Engineer: The target is a minor capsid protein from Rummeliibacillus, possibly just one domain of it: MMFNFDRLIAKYSSTFTAKITTEGYYDDGGKYHKGETKDIPYTGAVMPMTAKSVYASGGKYTTSDAKLYIKTRLKEGTKITYDNHLYTVQDEKSYERFGGFFYYVLKAVDSFA

The starting design is a 63-residue minibinder: QESEEASEEVDEVFSDYSGRLITPETEALYSEIRSIKVTDEESLAEFFDLAIDLAKAIAAQLQ

Co-folded model of the target and the binder:
Amino acid sequence: MMFNFDRLIAKYSSTFTAKITTEGYYDDGGKYHKGETKDIPYTGAVMPMTAKSVYASGGKYTTSDAKLYIKTRLKEGTKITYDNHLYTVQDEKSYERFGGFFYYVLKAVDSFA
Amino acid sequence: QESEEASEEVDEVFSDYSGRLITPETEALYSEIRSIKVTDEESLAEFFDLAIDLAKAIAAQLQ
């Protein structure tokens, strides 16, 4: 990697949880095994959207959304909970060769129904 | 909050490139990053944005 962001990211990281769902499958005997959903802890640097980032998005993001800098890959669409807020993982940018991390937008989930 | 510690961490990110921050763009970005007082989540987010911007600018120089 060209730059080592490991210490910077680790210094400002916190723990959040992701809902990870395994798919159901049929075994060799034809028995169905139902998928499971588990809350799995992850560590990453969660940052608020700055006004600059909101403007650069052209209205795609708002100040309710967040940015994630993390050393492990997450599947897009994964639901995560951070600081009692629910987000959907979106818009991966792989900085793995560049800085040893992955970047995601955390899109706030609208709770109004 | 920890502006000296944040500056130290950013210096480590760019330690291999310290002699190559000679363009006006990269020098200005590095100076801007070191001037940020990290006191809250918003200033920390700006600090992260600038650190990545500087890394991108250096990478562009090395092409």

How does it sit?

Analyst: Helices 1 and 3 face the target. Helix 1 runs along target F3, F5, R7, L8 and K11, while helix 3 stretches from target M47 and P48 past Y69 to Y95 and F98. All structures and outcomes here are computed, not measured.

Engineer: What does E2N+A55M do?

Analyst: Binder E2, in a loop, only grazes target Y12, and A55 in helix 3 sits against target F3, F5 and F98. The variant is predicted to bind more tightly and becomes the reference. N2 stays peripheral, while M55 also reaches target Y95. A longer nonpolar side chain plausibly fills this aromatic pocket better, though neither mutation is tested alone.

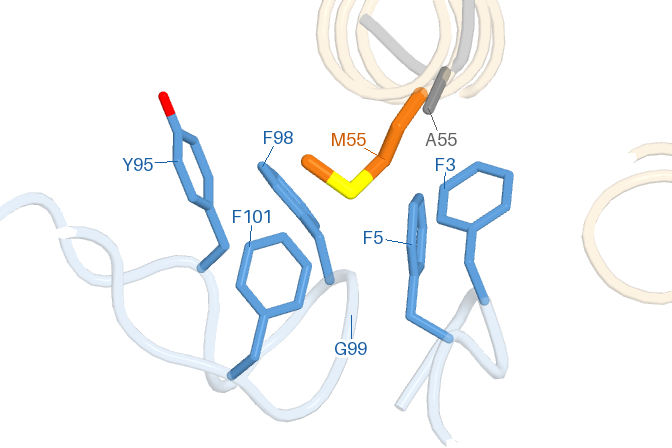
Binder A55M beside target F3, F5, Y95 and F98, with the old side chain gray, the new one orange and target residues blue. Dashes in these pictures mark polar contacts in a single prediction; only those that persist from model to model count as bonds in the text.

Engineer: And F14Y+E41D+F48L?

Analyst: Binder F14 in helix 1 touches target F3. In helix 3, E41 rests on target P48, and F48 contacts target L8, I9, Y12, A45, M47 and Y69. This is expected to be a far weaker binder, with no reliable placement on the target. Shrinking the well-surrounded F48 may contribute, but the three effects cannot be separated.

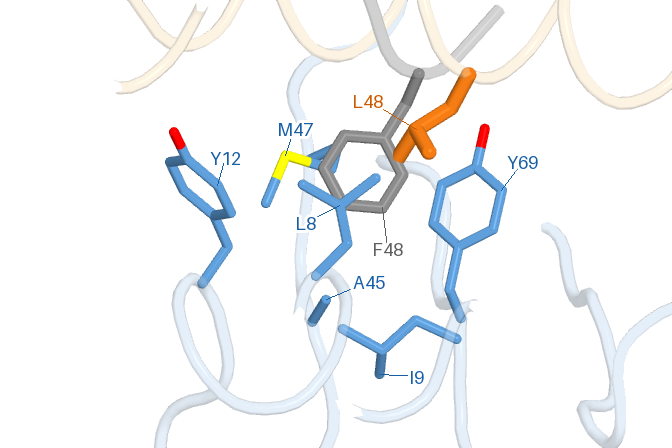
Binder F48L with target L8, I9, Y12, A45, M47 and Y69.

Engineer: What about F14V+M55T+I58R?

Analyst: All three original side chains touch target F3, with M55 also meeting target F5, Y95 and F98. The calculation strongly disfavors the variant and finds no convincing binding arrangement. Two side chains shrink and a charge arrives beside aromatic rings, which probably strips away their nonpolar cover.

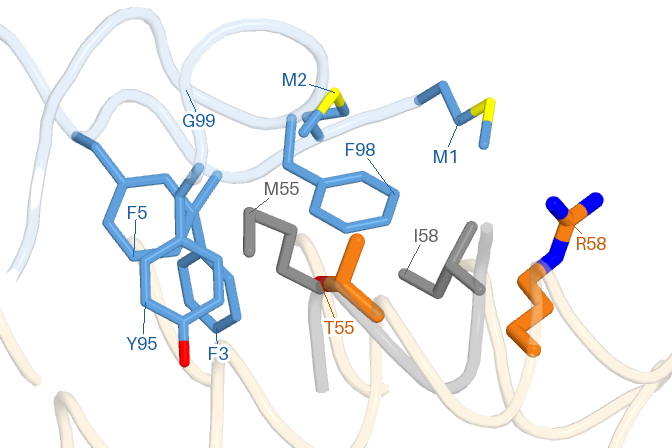
Binder M55T and I58R near target M2, F3, F5, Y95 and F98.

Engineer: How does F48L+L62Y fare?

Analyst: Binder F48 occupies the hydrophobic patch around target L8 and M47, and L62, late in helix 3, touches target M2. The pair is predicted to bind worse. Y62 still meets M2, but L48 loses target I9, Y12 and A45, and binder I52 loses target F5. Thinner packing is a likely cause, though Y62 may share responsibility.

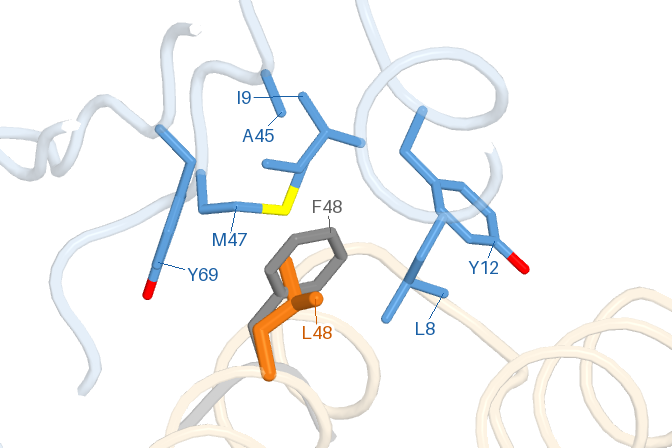
Binder F48L among target L8, I9, Y12, A45, M47 and Y69.

Engineer: What happens with E46R?

Analyst: Binder E46 in helix 3 just brushes target T50. Predicted binding is essentially unchanged, so the reference stays. R46 is equally marginal, which presumably explains why reversing the charge matters so little.

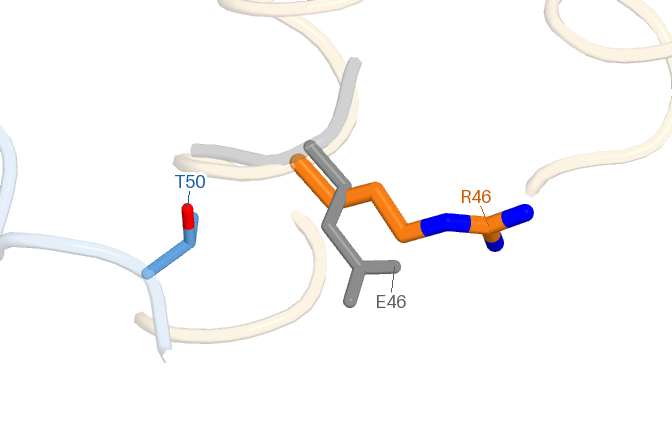
Binder E46R near target T50.

Engineer: And E41A?

Analyst: Binder E41 lies against target P48. The calculation has no real preference between the two. Alanine keeps that contact, suggesting that the carboxylate adds little.

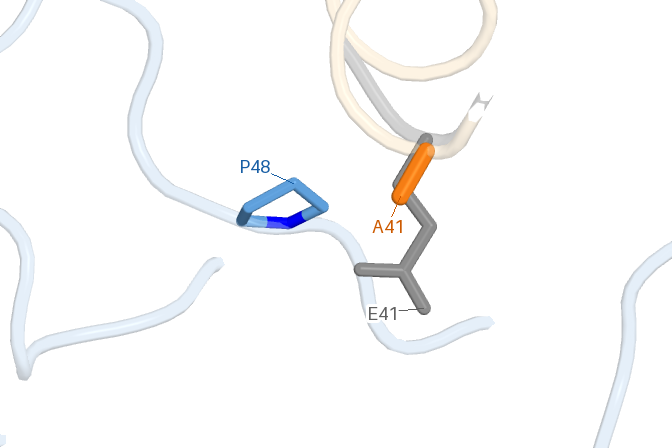
Binder E41A beside target P48.

Engineer: What of E9D+E41W?

Analyst: Binder E9 in helix 1 touches target L8 and K11 and forms a salt bridge with K11, while E41 meets target P48. The variant is expected to bind about as well as the reference. D9 retains the bridge and L8, and W41 trades P48 for target M47, so the extra bulk seems only to exchange contacts.

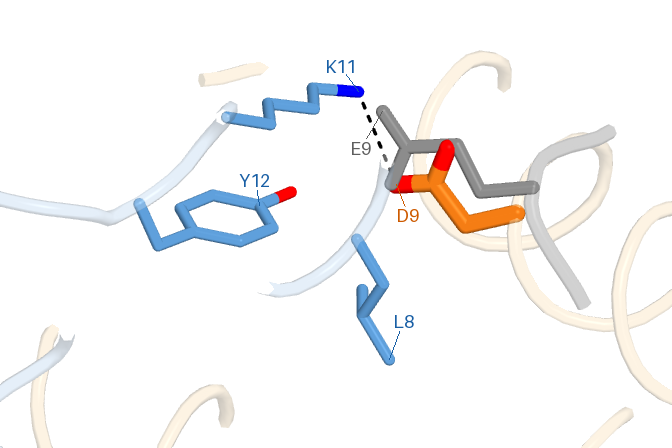
Binder E9D with target L8, K11 and Y12.

Engineer: How about F48W+M55L?

Analyst: Binder F48 sits between target L8, Y12, M47 and Y69, and M55 among target F3, F5, Y95 and F98. Together the mutations are predicted to bind more weakly. W48 gains target F5 but loses A45, and L55 adds target F101. Meanwhile, binder I52 loses target F5, and binder Y17 loses its hydrogen bond to the target M2 backbone. The new shapes may fit locally while displacing their neighbors.

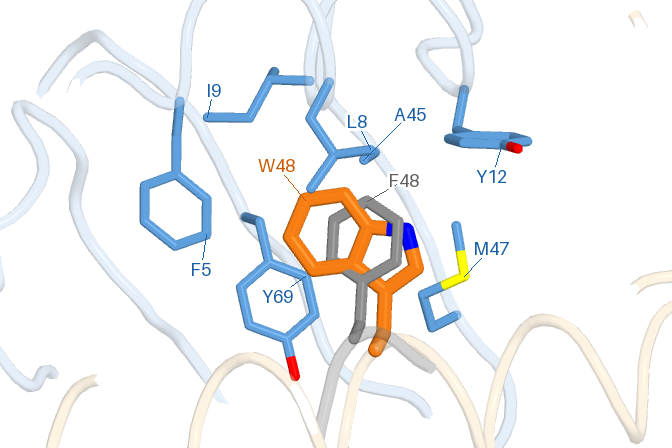
Binder F48W with target F5, L8, I9, Y12, M47 and Y69.

Engineer: What does E9L+F48V give?

Analyst: Binder E9 pairs with target K11 and touches L8, and F48 spans the patch from target L8 to Y69. Predicted binding stays about level, and the reference is kept. V48 reaches only target M47 and Y69, while L9 gives up the salt bridge and lies along target R7, L8 and K11. Better packing at 9 might offset a loss at 48. Either way, phenylalanine is not indispensable in this combination.

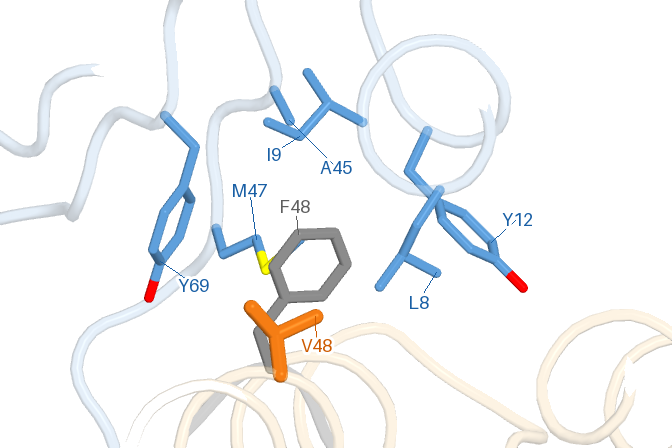
Binder F48V with target L8, I9, Y12, A45, M47 and Y69.

Engineer: And F48L+D49K?

Analyst: Next to binder F48 and its hydrophobic patch, D49 makes a hydrogen bond to target T50 and a salt bridge with target K67. This variant is predicted to bind far worse, and its position on the target is uncertain. Lysine would face another positive charge at K67, probably compounding reduced packing at 48.

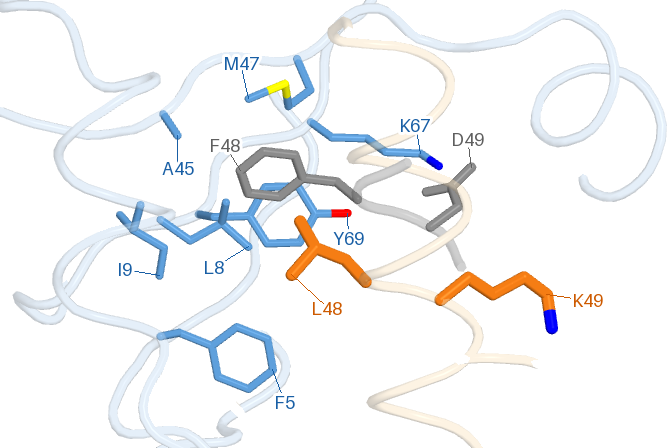
Binder F48L and D49K near target L8, M47, K67 and Y69.

Engineer: What about V13F alone?

Analyst: Binder V13 in helix 1 nestles against target N4 and F5. Phenylalanine is heavily disfavored by the calculation. It touches the same residues, but binder F14 loses target F3. The ring may be too large for this spot and push the helix out of position.

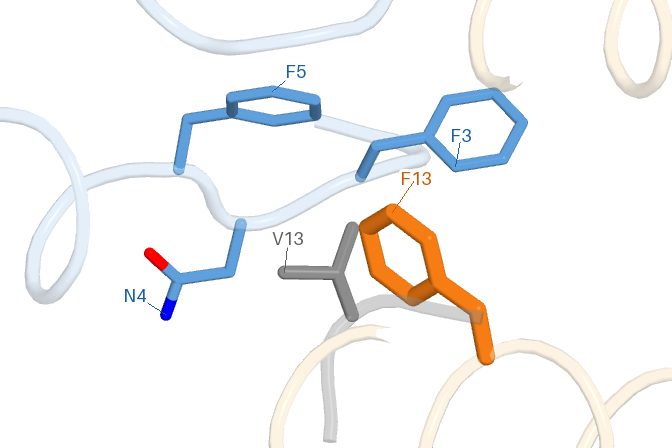
Binder V13F near target F3, N4 and F5, with the old binder laid onto the new pose.

Engineer: How does L44F+A51N turn out?

Analyst: In helix 3, binder L44 contacts target Y12 and M47, and A51 hardly reaches target F5. A much weaker binder is expected. F44 adds target L8, A45 and Y69, and N51 presses on F5, but binder F14 loses target F3 and binder Y17 loses target M2. Extra bulk may shift the binder, and a polar amide is probably a poor partner for F5.

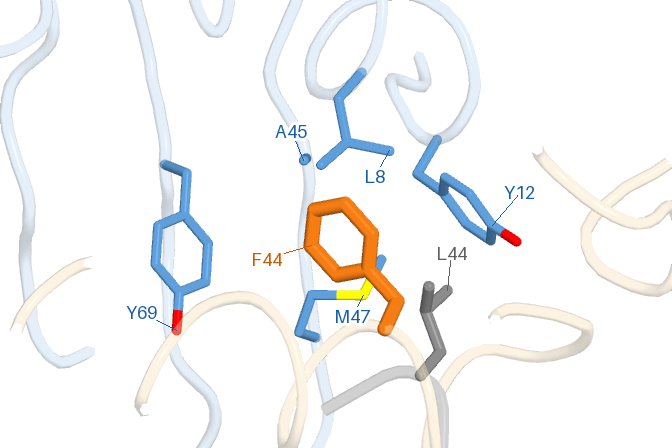
Binder L44F with target L8, Y12, A45, M47 and Y69.

Engineer: And F47L?

Analyst: Binder F47 in helix 3 touches target L8. The variant is predicted to bind better and is the new reference. L47 has no consistent target contact itself, but binder V10 now meets target L8 and binder A45 regains target M47, while a couple of other contacts lapse. Removing the ring may let the helices settle more comfortably, an indirect benefit.

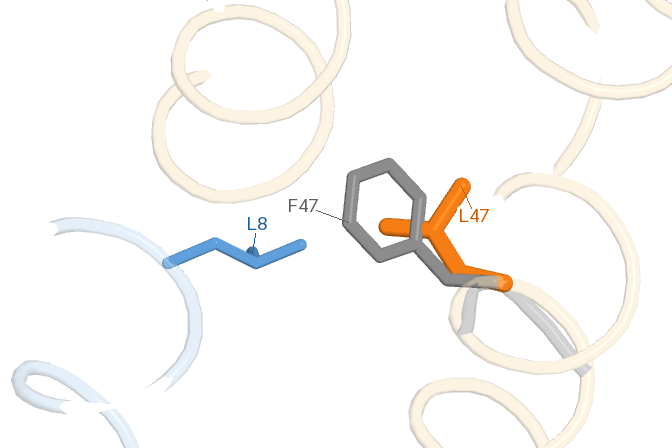
Binder F47L near target L8.

Engineer: What does D49E do?

Analyst: Binder D49 hydrogen-bonds to target T50 and pairs with target K67. The calculation rates the variant about even with the reference. E49 keeps both interactions and adds a hydrogen bond to target S53. Either acid seems able to serve this site.

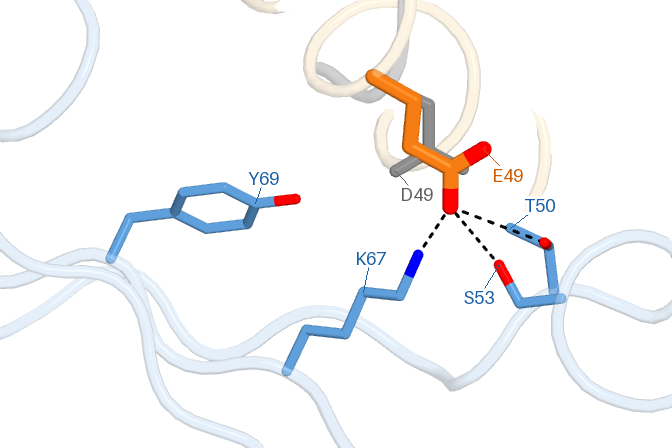
Binder D49E with target T50, S53, K67 and Y69.

Engineer: What about E12I+M55V?

Analyst: Binder E12 in helix 1 forms a salt bridge with target R7, and M55 now touches target F3, F5, Y95, F98 and F101. The pair is predicted to bind much more weakly. I12 lies against target R7 and L8 without the charge pairing, and V55 loses F5 and F101. A missing bridge and an underfilled pocket could both contribute.

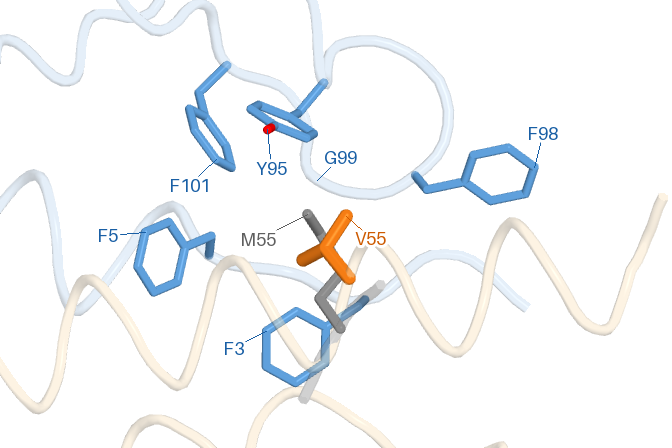
Binder M55V among target F3, F5, Y95, F98 and F101.

Engineer: And E41L+A45L+D49E?

Analyst: Binder E41 meets target P48, A45 sits against target M47 and P48, and D49 engages target T50 and K67. The calculation disfavors this by a wide margin. L41 drifts out of contact, L45 keeps its partners, and E49 holds only K67. Binder F48 also loses target Y12, and Y17 loses its hydrogen bond. Since D49E alone is neutral and position 41 accepts other substitutions, crowding at 45 is the leading suspect, though unproven.

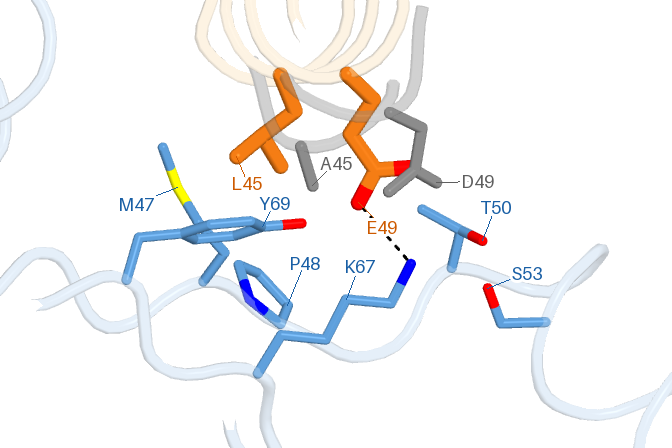
Binder A45L and D49E near target M47, P48, T50 and K67.

Engineer: How does E9I+E42L+E46Q fare?

Analyst: In this reference, binder E9 touches target R7 and K11, with a salt bridge to R7. E42 in helix 3 hydrogen-bonds to the backbone of target A51, and E46 skims target T50. The variant is expected to be a stronger binder and takes over as the reference. I9 covers target R7, L8 and K11, L42 rests on T50, and Q46 remains marginal. Nonpolar packing against leucine and the carbon stems of arginine and lysine may outweigh the lost polar bonds, but no single mutation can be credited.

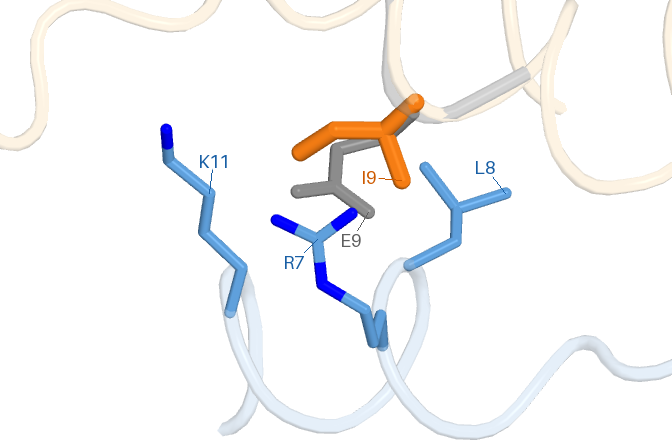
Binder E9I with target R7, L8 and K11.

Engineer: And E41R+D49E?

Analyst: Binder E41 still lies on target P48, and D49 still engages target T50 and K67. No appreciable change in binding is predicted, so the reference stands. R41 adds target M47 and hydrogen bonds to the target Y12 and V46 backbones, while E49 adds target S53. Those gains bring no clear benefit, perhaps because they merely replace bonds to water.

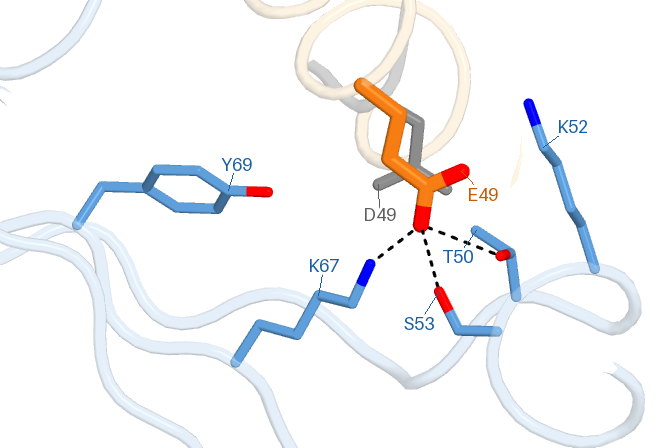
Binder D49E with target T50, K52, S53, K67 and Y69.

Engineer: Which design comes out best overall?

Analyst: The one carrying E2N+E9I+E42L+E46Q+F47L+A55M, which has a confidently modelled interface and is predicted to bind far more tightly than the start. Its sequence is: QNSEEASEIVDEVFSDYSGRLITPETEALYSEIRSIKVTDELSLAQLFDLAIDLMKAIAAQLQ

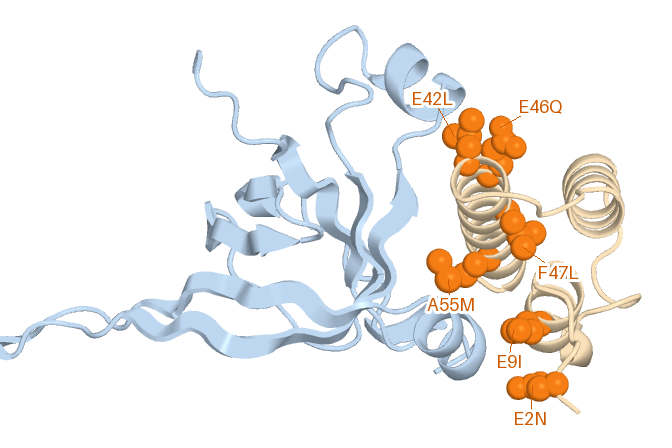
The final complex, with the target pale blue, the binder pale orange and side chains that differ from the start as orange spheres.

Engineer: So what does this target want from a binder?

Analyst: The predictions favor well-fitted nonpolar side chains on two patches. Binder M55, I52, F14 and I58 cover the aromatic cluster of target F3, F5, Y95, F98 and F101, and the shorter valine and threonine at 55 appear only in disfavored variants. Binder F48 and L44 cover the patch around target Y12 and M47, with phenylalanine the best-supported choice at 48. Leucine is favored over phenylalanine at binder 47, and an aliphatic residue at 9 appears to suit target R7, L8 and K11.

Around these, the favored designs keep acids at binder 12, 49 and 53, facing target R7, K67 and K52, plus the hydrogen bond from binder Y17 to the target M2 backbone. Binder positions 41 and 46 look tolerant. The predictions argue against a large ring at binder 13 and, less directly, against added bulk at 44, 45 or 51 and positive charge at 49 or 58.